The starting design was an antibody Fv set against a dodecin domain-containing protein from Desulfocurvibacter africanus. None of the binders described here was made or assayed, so every structure and every effect on binding is a prediction.

Target sequence: MAVVKTIEIIAQSEKGFEDAVRTAVSEVAKSVRNIVSVWIKEFEAKVENNQVTVFRVTTKISFMVEK

Starting design: VH: QVQLQQSGPELEKPGASVKISCKASGYTSTLDSINWVKQSHGKSLEWIGLINLKYGFTSYNQKFRGKATLTVDKSSSTAYMDLLSLTSEDSAVYFCARSNSLYGQMAYWGSGTPVTVSS VL: DIELTQSPAIMSASPGEKVTMTCSASSSVDDVHWYQQKSGTSPKRWIYDTSNLASGVPGRFSGSGSGNSYSLTISSVEAEDDATYYCQQYHSLRYTFGSGTKVEIK

Modelled complex:
């Protein structure tokens, strides 16, 4: 029987929000298989000297765990 | 080998501020964070907040917003906690603990930094 | 934030007794972790992901539960089990500890 587990992961990228989401998934994928979804809770961009420097996402990543 | 070294005991007067540190050694990932945990004498554990070691984002227990500020020196893997406007209620042992966001468990703990606030 | 209520706050037991303590969450979580803390020391990871014993934890300990209700059981307490046990949730990045259950061994 498989159970879905959901975790909150924050990731960031200098390239954009899309790349930050890919980063979150790739980091989780190093430790788990069967990632099924990513829900984006928040978008945030860091600003330094009136310039956007980093794109950050707060995600909820769901994956299947065999029980 | 993962180790957490906390700074030594602090004695301060009411109204002062104090900054305590927690140096993390060993491998870090983008998922690793330092948690700060308060324990007053004879009392339960209170989670203060966390700071991610590589990205520097923070998450706080709302009770400690305005009281505690978490920072990190990424080059030395050292986390800091500033406690502001100290009162006797801030007297406690403050632990740092390392967690990974994927599983959320605090597998490694520092030995604690006692902070005493007296008149 | 998710509140964790532990019960009882304090319990006494004689060696050989079975003890069970509970951790109730204000909203559903996937798992909880448990920590053991002896007086004057740092907490130790004890049970992770609800039911997995950390390395070195005696087999008399077990954890169970789901959703809002979790428990830690010691099947036959020993003197070395005299400690405070805390549950912890991590569903969001705003972690929460339970209030703790102090186990006193007579």
């Amino acid at each position: 029987m498989a159970v879905v587990k959901t975790i909150e992961i924050i990731a960031q990228s200098e390239k954009g929000f899309e790349d930050a989401v890919r980063t979150a998934v790739s980091e989780v994928a190093k430790s788990v298989r069967n990632i099924v979804s990513v829900w984006i809770k928040e978008f945030e961009a860091k600003v330094e000297n009136n310039q956007v420097t980093v794109f950050r996402v707060t995600t909820k990543i769901s994956f299947m765990v065999e029980k | 080998q993962v180790q957490l070294q906390q700074s030594g005991p602090e004695l301060e007067k009411p109204g002062a501020s104090v900054k305590i540190s927690c140096k993390a050694s060993g491998y870090t990932s983008t998922l690793d964070s330092i948690n700060w945990v308060k324990q007053s004498h004879g009392k339960s554990l209170e989670w203060i907040g966390l700071i991610n070691l590589k990205y520097g984002f923070t998450s706080y227990n709302q009770k400690f917003r305005g009281k505690a500020t978490l920072t990190v020196d990424k080059s030395s893997s050292t986390a800091y906690m500033d406690l502001l406007s100290l009162t006797s209620e801030d007297s406690a042992v403050y632990f740092c603990a390392r967690s990974n966001s994927l599983y959320g468990q605090m597998a490694y703990w520092g030995s604690g930094t006692p902070v005493t606030v007296s008149s | 934030d998710i509140e964790l209520t532990q019960s009882p706050a304090i319990m006494s037991a004689s060696p050989g007794e079975k003890v069970t303590m509970t951790c109730s969450a204000s909203s559903s979580v996937d798992d909880v972790h448990w920590y053991q803390q002896k007086s004057g020391t740092s907490p130790k990871r004890w049970i992770y992901d609800t039911s997995n014993l950390a390395s070195g934890v005696p087999g008399r300990f077990s954890g169970s539960g789901s959703g809002n209700s979790y428990s830690l059981t010691i099947s036959s307490v020993e003197a070395e089990d005299d400690a405070t046990y805390y549950c912890q949730q991590y569903h969001s990045l705003r972690y929460t500890f339970g209030s703790g259950t102090k186990v006193e061994i007579k």

Residues are numbered sequentially along each chain, and those without a VH or VL label belong to the target. The Fv lay along a strand running from Lys5 to Gln12 and reached the helix nearby. VL Asp31 formed a salt bridge with Lys5, and VL Tyr90 hydrogen-bonded to the same lysine. Farther along, VH Leu102 packed against Ile7 and the loop residue Val32, VH Leu31 against Ile9, and VH Phe57 and VL Leu93 against Ile10. VH Tyr55 covered Ala11 and Gln12 and made a backbone hydrogen bond with Arg56, while VH Thr30 hydrogen-bonded to Glu27 on the helix. Each trial was compared with the template, the best design up to that point.

## Trial 1: CDR-H3, L1 and L3

With VH L102S and VL D30Q/S92H, computed binding went down. The variant had no reliable pose. VH Leu102 had supplied nonpolar contact with Ile7 and Val32, whereas the two VL residues had only grazed the strand. Serine's small, polar side chain was a plausible cause, though the swaps were not separated.

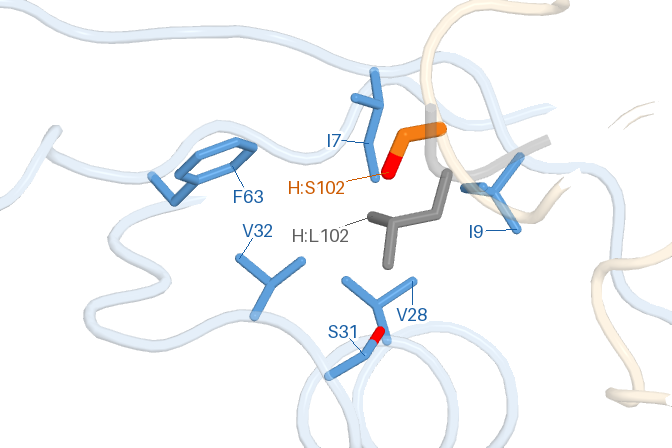
VH L102S near target Ile7, Val28 and Val32, with the old side chain gray, the new one orange and target residues blue. Throughout, dashed lines are the polar contacts of just the one model drawn; only those that persist from model to model count as bonds in the text.

## Trial 2: CDR-H2, L1 and L3

VH Y55S with VL D30K/L93N gave a predicted loss. Again the Fv could not be placed with confidence. Polar residues replaced the ring over Ala11 and Gln12 and the leucine on Ile10, and a positive charge arrived near Lys5. Any of these could have contributed.

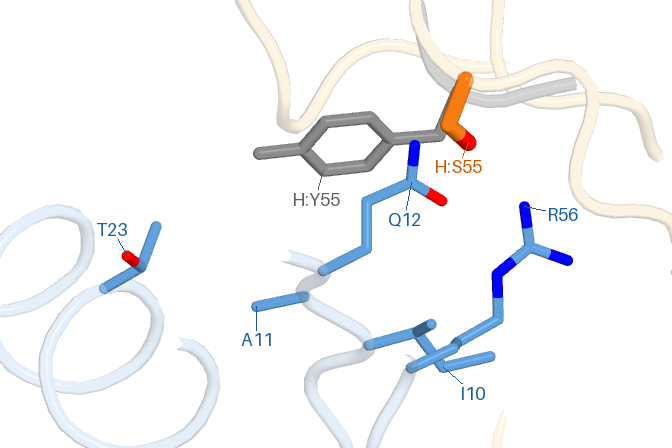
VH Y55S, laid onto the earlier design's pose, with target Ala11, Gln12 and Arg56.

## Trial 3: CDR-H2 and L3

The combination of VH Y55F and VL S92R/L93A was computed to be unfavorable. No dependable pose emerged. VH position 55 lost only a hydroxyl, but VL gained a long, charged side chain near Glu8 and gave up most of the one that had covered Ile10.

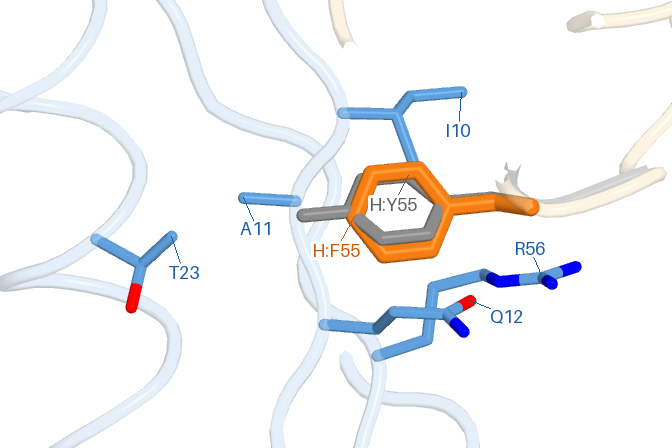
VH Y55F, superposed on the earlier design's pose, with target Ala11, Gln12 and Arg56.

## Trial 4: VH position 101

VH S101G lowered computed binding. The pose became uncertain, although the serine had only brushed Glu8 and Ile9. Such light contacts hardly explain the result; glycine may have made CDR-H3 too flexible.

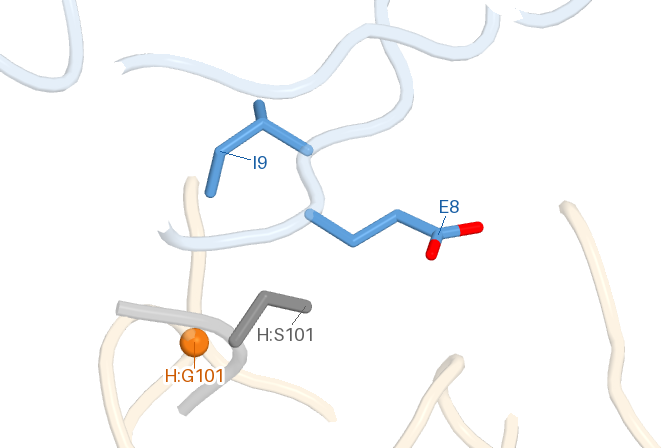
VH S101G beside target Glu8 and Ile9.

## Trial 5: VH position 55

VH Y55W produced a predicted gain and became the template. Tryptophan kept the packing on Ala11 and Gln12 and the backbone hydrogen bond with Arg56, and it also reached Thr23 on the helix. Spanning strand and helix with a larger ring apparently outweighed the loss of the hydrogen bond between VH Thr30 and Glu27.

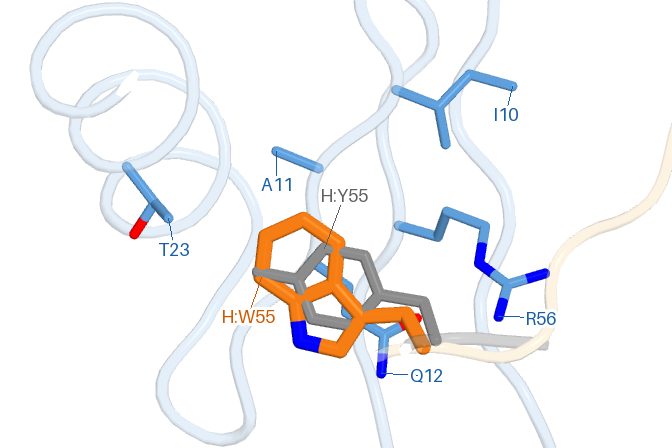
VH Y55W among target Ala11, Gln12, Thr23 and Arg56.

## Trial 6: VH position 57

The VH F57S variant was expected to be a weaker binder. Serine still touched Ile10 and also met Arg56, and VH Thr30 regained its bond to Glu27. However, serine buries much less of an isoleucine than a phenyl ring can, which probably mattered more.

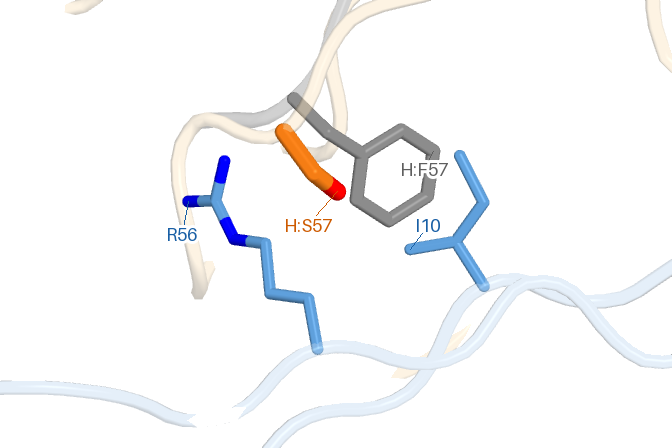
VH F57S next to target Ile10 and Arg56.

## Trial 7: VL positions 92 and 93

Computed binding fell with VL S92R/L93A. The arginine packed against Glu8 but brought its positive charge close to Lys41, and the alanine scarcely reached Ile10. VH Trp55 also lost its backbone bond with Arg56. Charge repulsion and thinner packing were both plausible costs, evidently not repaid by new contacts from VH Thr30 and VH Phe57.

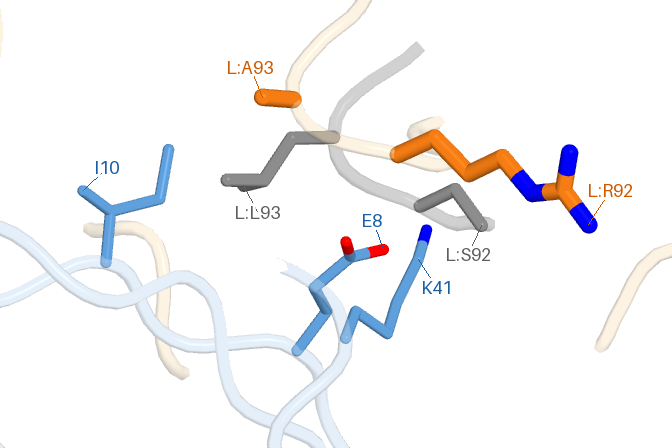
VL S92R/L93A with target Glu8, Ile10 and Lys41.

## Trial 8: CDR-H1 and L3

VH L31F with VL Y90V left computed binding about level, and the template stayed. Phenylalanine added Val28 to the leucine's contacts with Ile9 and Glu27, and VH Thr30 again bonded to Glu27. The valine lost the tyrosine's hydrogen bond to Lys5 and made no steady contact. The effects may have cancelled, or each may have been small.

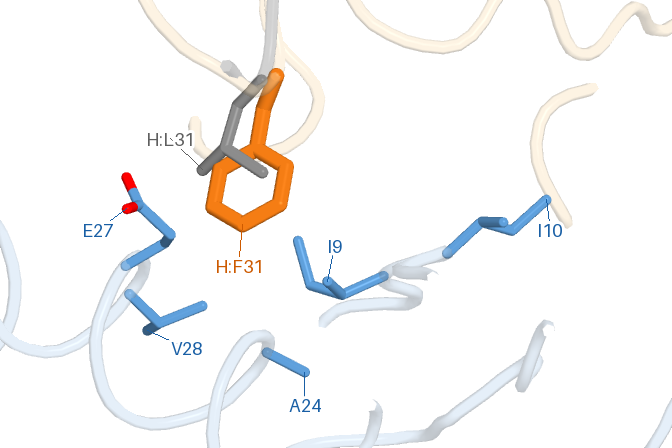
VH L31F near target Ile9, Glu27 and Val28.

## Trial 9: VL position 92

A predicted loss followed VL S92Y. Where serine had just grazed Glu8, tyrosine packed against both Glu8 and Lys60, so added contact did not account for the outcome. One possibility is that a bulky side chain shielded these charged residues from water without compensating them.

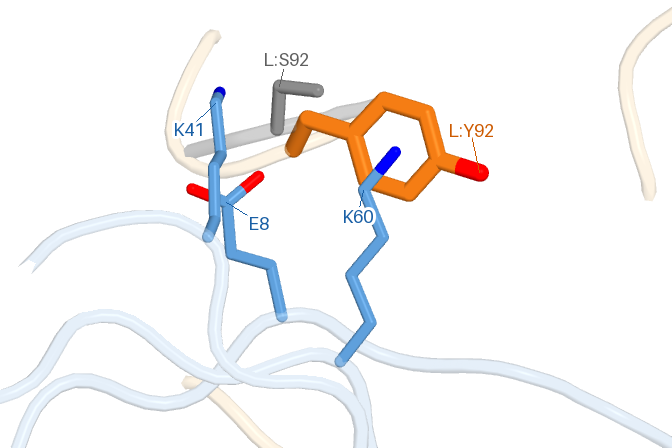
VL S92Y beside target Glu8, Lys41 and Lys60.

## Trial 10: VH position 55

VH W55M was computed to be unfavorable. Methionine rested on Glu27, giving up Ala11, Gln12, Thr23 and the backbone bond with Arg56. In the altered pose, VH Thr58 and VL Leu93 made backbone bonds with Arg56 and Glu8, respectively, but VH Leu31 left Ile9. A flexible chain seemed a poor substitute for the broad, rigid ring.

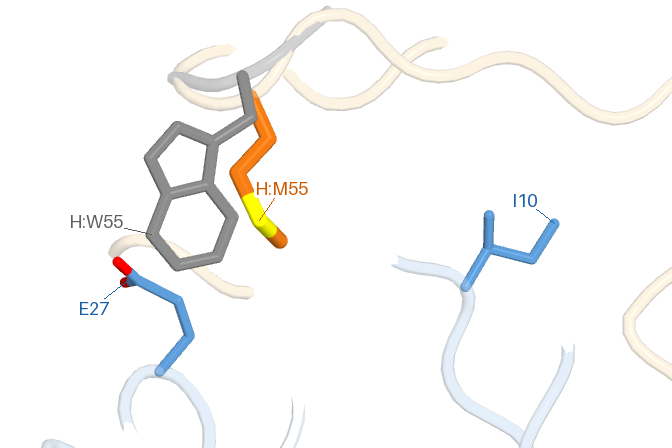
VH W55M with target Ile10 and Glu27, the old binder laid onto the new pose.

## Trial 11: VH position 56

Computed binding went up with VH G56D, which was carried forward. Glycine had made no steady contact, whereas aspartate formed a salt bridge with Arg56. VH Leu102 also picked up Phe63. The likeliest source of the gain was the carboxylate, which paired with a positive charge at the interface without sacrificing an existing side chain.

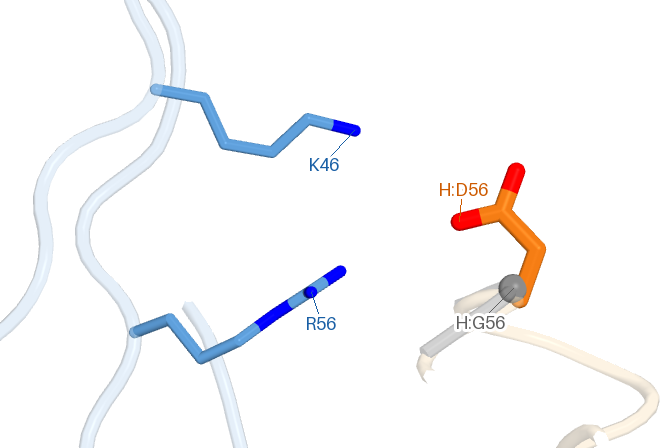
VH G56D facing target Lys46 and Arg56.

## Trial 12: CDR-H3 and L3

VH S101Q with VL H91E was computed to be favorable, and both swaps entered the template. Unlike the barely engaged serine, glutamine packed on Ile9 and hydrogen-bonded to the backbone of Ile10. The glutamate only skimmed Thr6, Ile7 and Glu8, much as histidine had skimmed Glu8. Elsewhere, VH Tyr103 gained a hydrogen bond to Ser31, and VL Leu93 a backbone bond with Glu8. Glutamine's reach and amide suited the strand, but neither swap was tried alone.

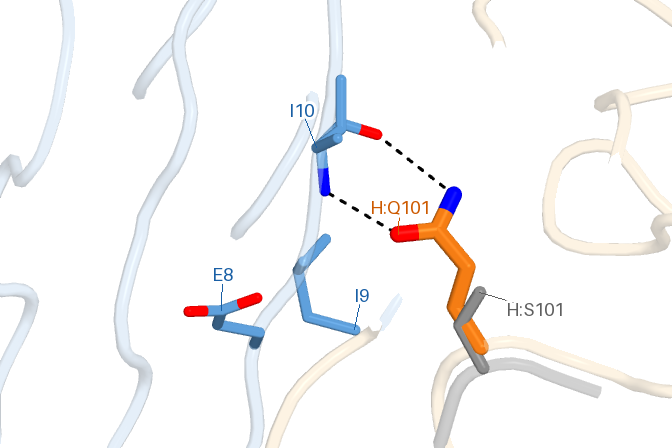
VH S101Q along target Glu8, Ile9 and Ile10.

## Trial 13: CDR-H1 and H3

VH L31F/L102V/Y103F made no clear difference to computed binding and was not kept. VH Phe31 again added Val28, and VH Val102 exchanged the leucine's contacts with Val32 and Phe63 for Ile7, which VL Tyr90 no longer touched. VH Phe103, lacking a hydroxyl, lost the bond to Ser31 but packed against Ser31 and Val32. Contacts appeared to be redistributed with little net benefit.

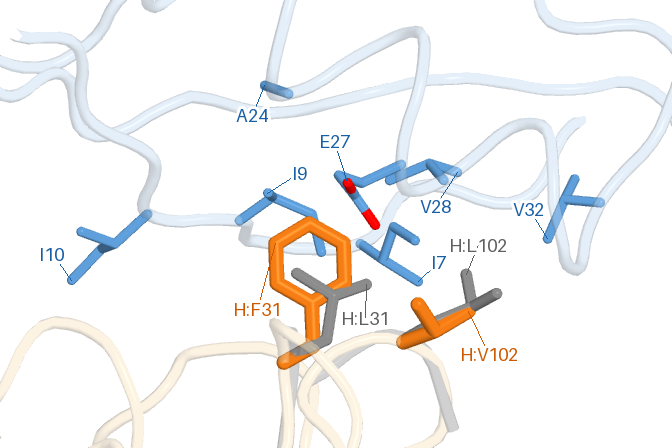
VH L31F/L102V among target Ile7, Ile9, Glu27, Val28 and Val32.

## Trial 14: CDR-H1 and L1

VH T30I together with VL D31Y brought a large predicted loss. Isoleucine packed on Glu27 as threonine had, but the tyrosine made no steady contact where aspartate had bridged Lys5 and Lys67. VL Asp30 also let go of Lys5 and the Thr6 backbone, and VH Leu102 left Phe63, although VL Ser92 gained a bond to Glu8. Removing the acid from between two lysines was the more likely cause, though it was not isolated.

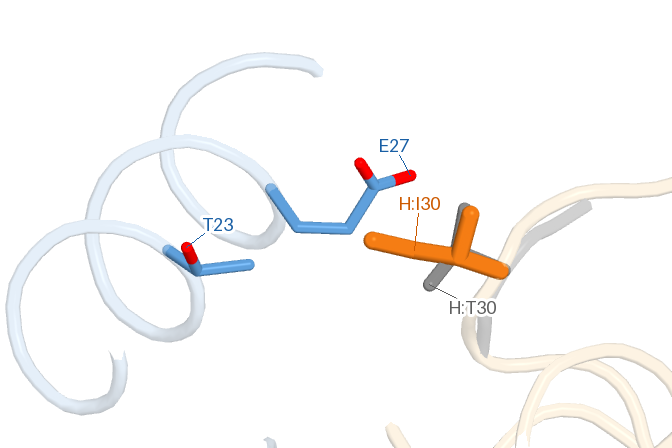
VH T30I beside target Thr23 and Glu27.

## Trial 15: CDR-H1 and H3

The VH T28I/T30V/L102V variant was expected to be a stronger binder and became the template. VH position 28 made no steady contact before or after, and VH Val30 kept the threonine's packing on Glu27. VH Val102 traded Val32 and Phe63 for Ile7, Val28 and Ser31, and VH Tyr103 packed on Ser31. Meanwhile, VH Leu31 left Ile9 and VL Tyr90 left Ile7. Compact valine may have fitted well between strand and helix, but it had also appeared in the neutral trial 13, so no single swap could be credited.

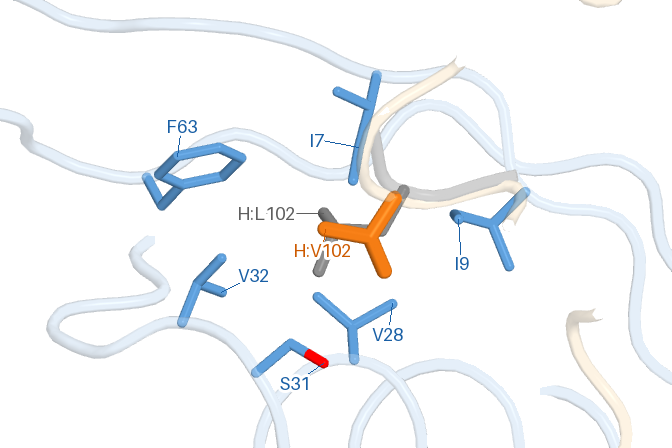
VH L102V with target Ile7, Val28, Ser31, Val32 and Phe63.

## Trial 16: VH position 57

VH F57M reduced computed binding. Methionine touched Ile10 and Arg56, just as phenylalanine had. VH Leu31 recovered Ile9, but VH Asp56 lost a second salt bridge, to Lys46, that was present in the template. Since serine had also fared worse here, the flat ring probably offered better packing and may have steadied the loop.

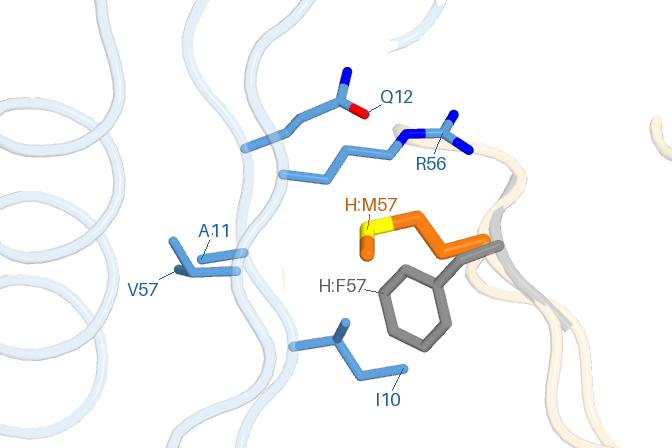
VH F57M near target Ile10 and Arg56.

## Trial 17: CDR-H1 and L3

Computed binding dropped sharply with VH L31Q and VL L93Y. Glutamine replaced packing on Glu27 with a hydrogen bond to its backbone. Tyrosine retained the leucine's contacts with Glu8 and Ile10 and added packing on Ile9 and a bond to the Ile10 backbone, while VL Ser92 bonded to Glu8. Yet VH Val102 lost Val28, VH Tyr103 its packing on Ser31, and VL Asp30 its packing on Lys5. The new bonds may have come at the expense of the wider fit.

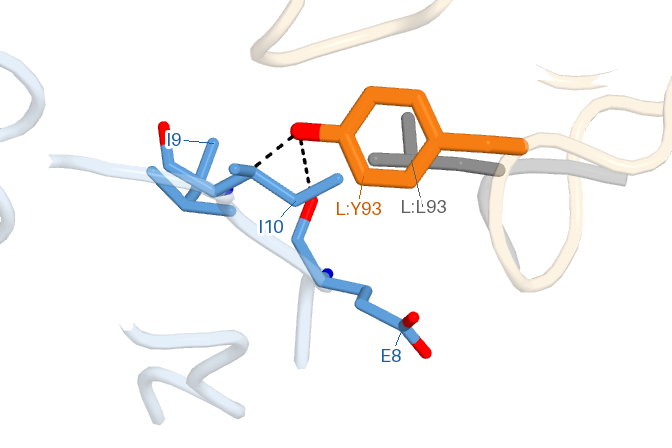
VL L93Y along target Glu8, Ile9 and Ile10.

## Trial 18: VL position 30

With VL D30E, computed binding was essentially unchanged, so the template stood. Glutamate preserved the negative charge and the hydrogen bond to the Thr6 backbone, although both it and VL Tyr90 ceased to pack on Lys5. The extra length seemed to offer nothing.

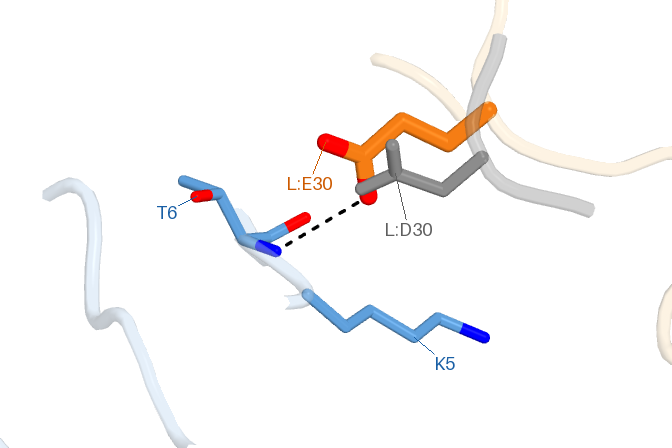
VL D30E beside target Lys5 and Thr6.

## The resulting design and the target's preferences

The best design came from trial 15 and carried VH T28I/T30V/Y55W/G56D/S101Q/L102V and VL H91E. Its interface was modelled with confidence, and it was predicted to bind far better than the starting design.

Final design: VH: QVQLQQSGPELEKPGASVKISCKASGYISVLDSINWVKQSHGKSLEWIGLINLKWDFTSYNQKFRGKATLTVDKSSSTAYMDLLSLTSEDSAVYFCARSNQVYGQMAYWGSGTPVTVSS VL: DIELTQSPAIMSASPGEKVTMTCSASSSVDDVHWYQQKSGTSPKRWIYDTSNLASGVPGRFSGSGSGNSYSLTISSVEAEDDATYYCQQYESLRYTFGSGTKVEIK

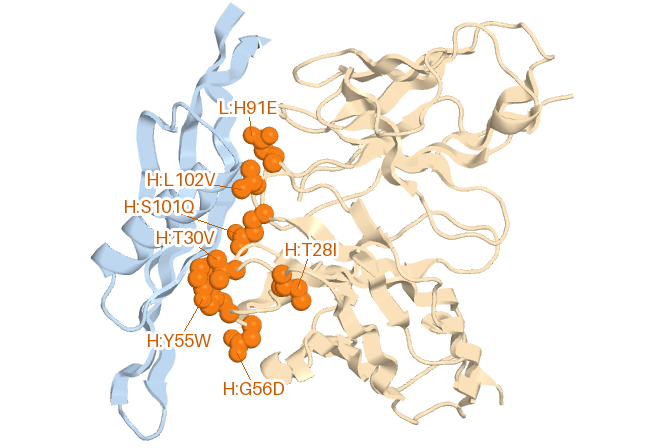
The whole final complex, with the target pale blue, the binder pale orange and side chains that differ from the start shown as orange spheres.

The predictions favored acidic residues at both ends of the target's strand. At one end, VL Asp31 and VL Asp49 paired with Lys5, supported by VL Tyr90 and by VL Asp30, where glutamate served about equally well. At the other, VH Asp56 paired with Lys46 and Arg56. Beside it, they favored two rings: tryptophan at VH 55, spanning Ala11, Gln12 and Thr23, and phenylalanine at VH 57, over Ile10 and Arg56. Single swaps supported these three VH choices.

The middle of the site appeared to suit nonpolar packing combined with backbone hydrogen bonds, though this evidence came from grouped swaps. VH Gln101 and VL Leu93 held the strand from Glu8 to Ile10, and VH Val102 joined Ile7 to the helix, where VH Val30, Leu31 and Tyr103 also packed.

The predictions argued against methionine at VH 55 or 57, serine at VH 57, glycine at VH 101 and bulk at VL 92. Less directly, they disfavored removing the charge at VL 31, replacing VL Leu93, or putting polar residues at VH 31 or 102. Added contacts were not enough in themselves, and the predicted gains came when the key charge pairs and ring packing were kept or extended.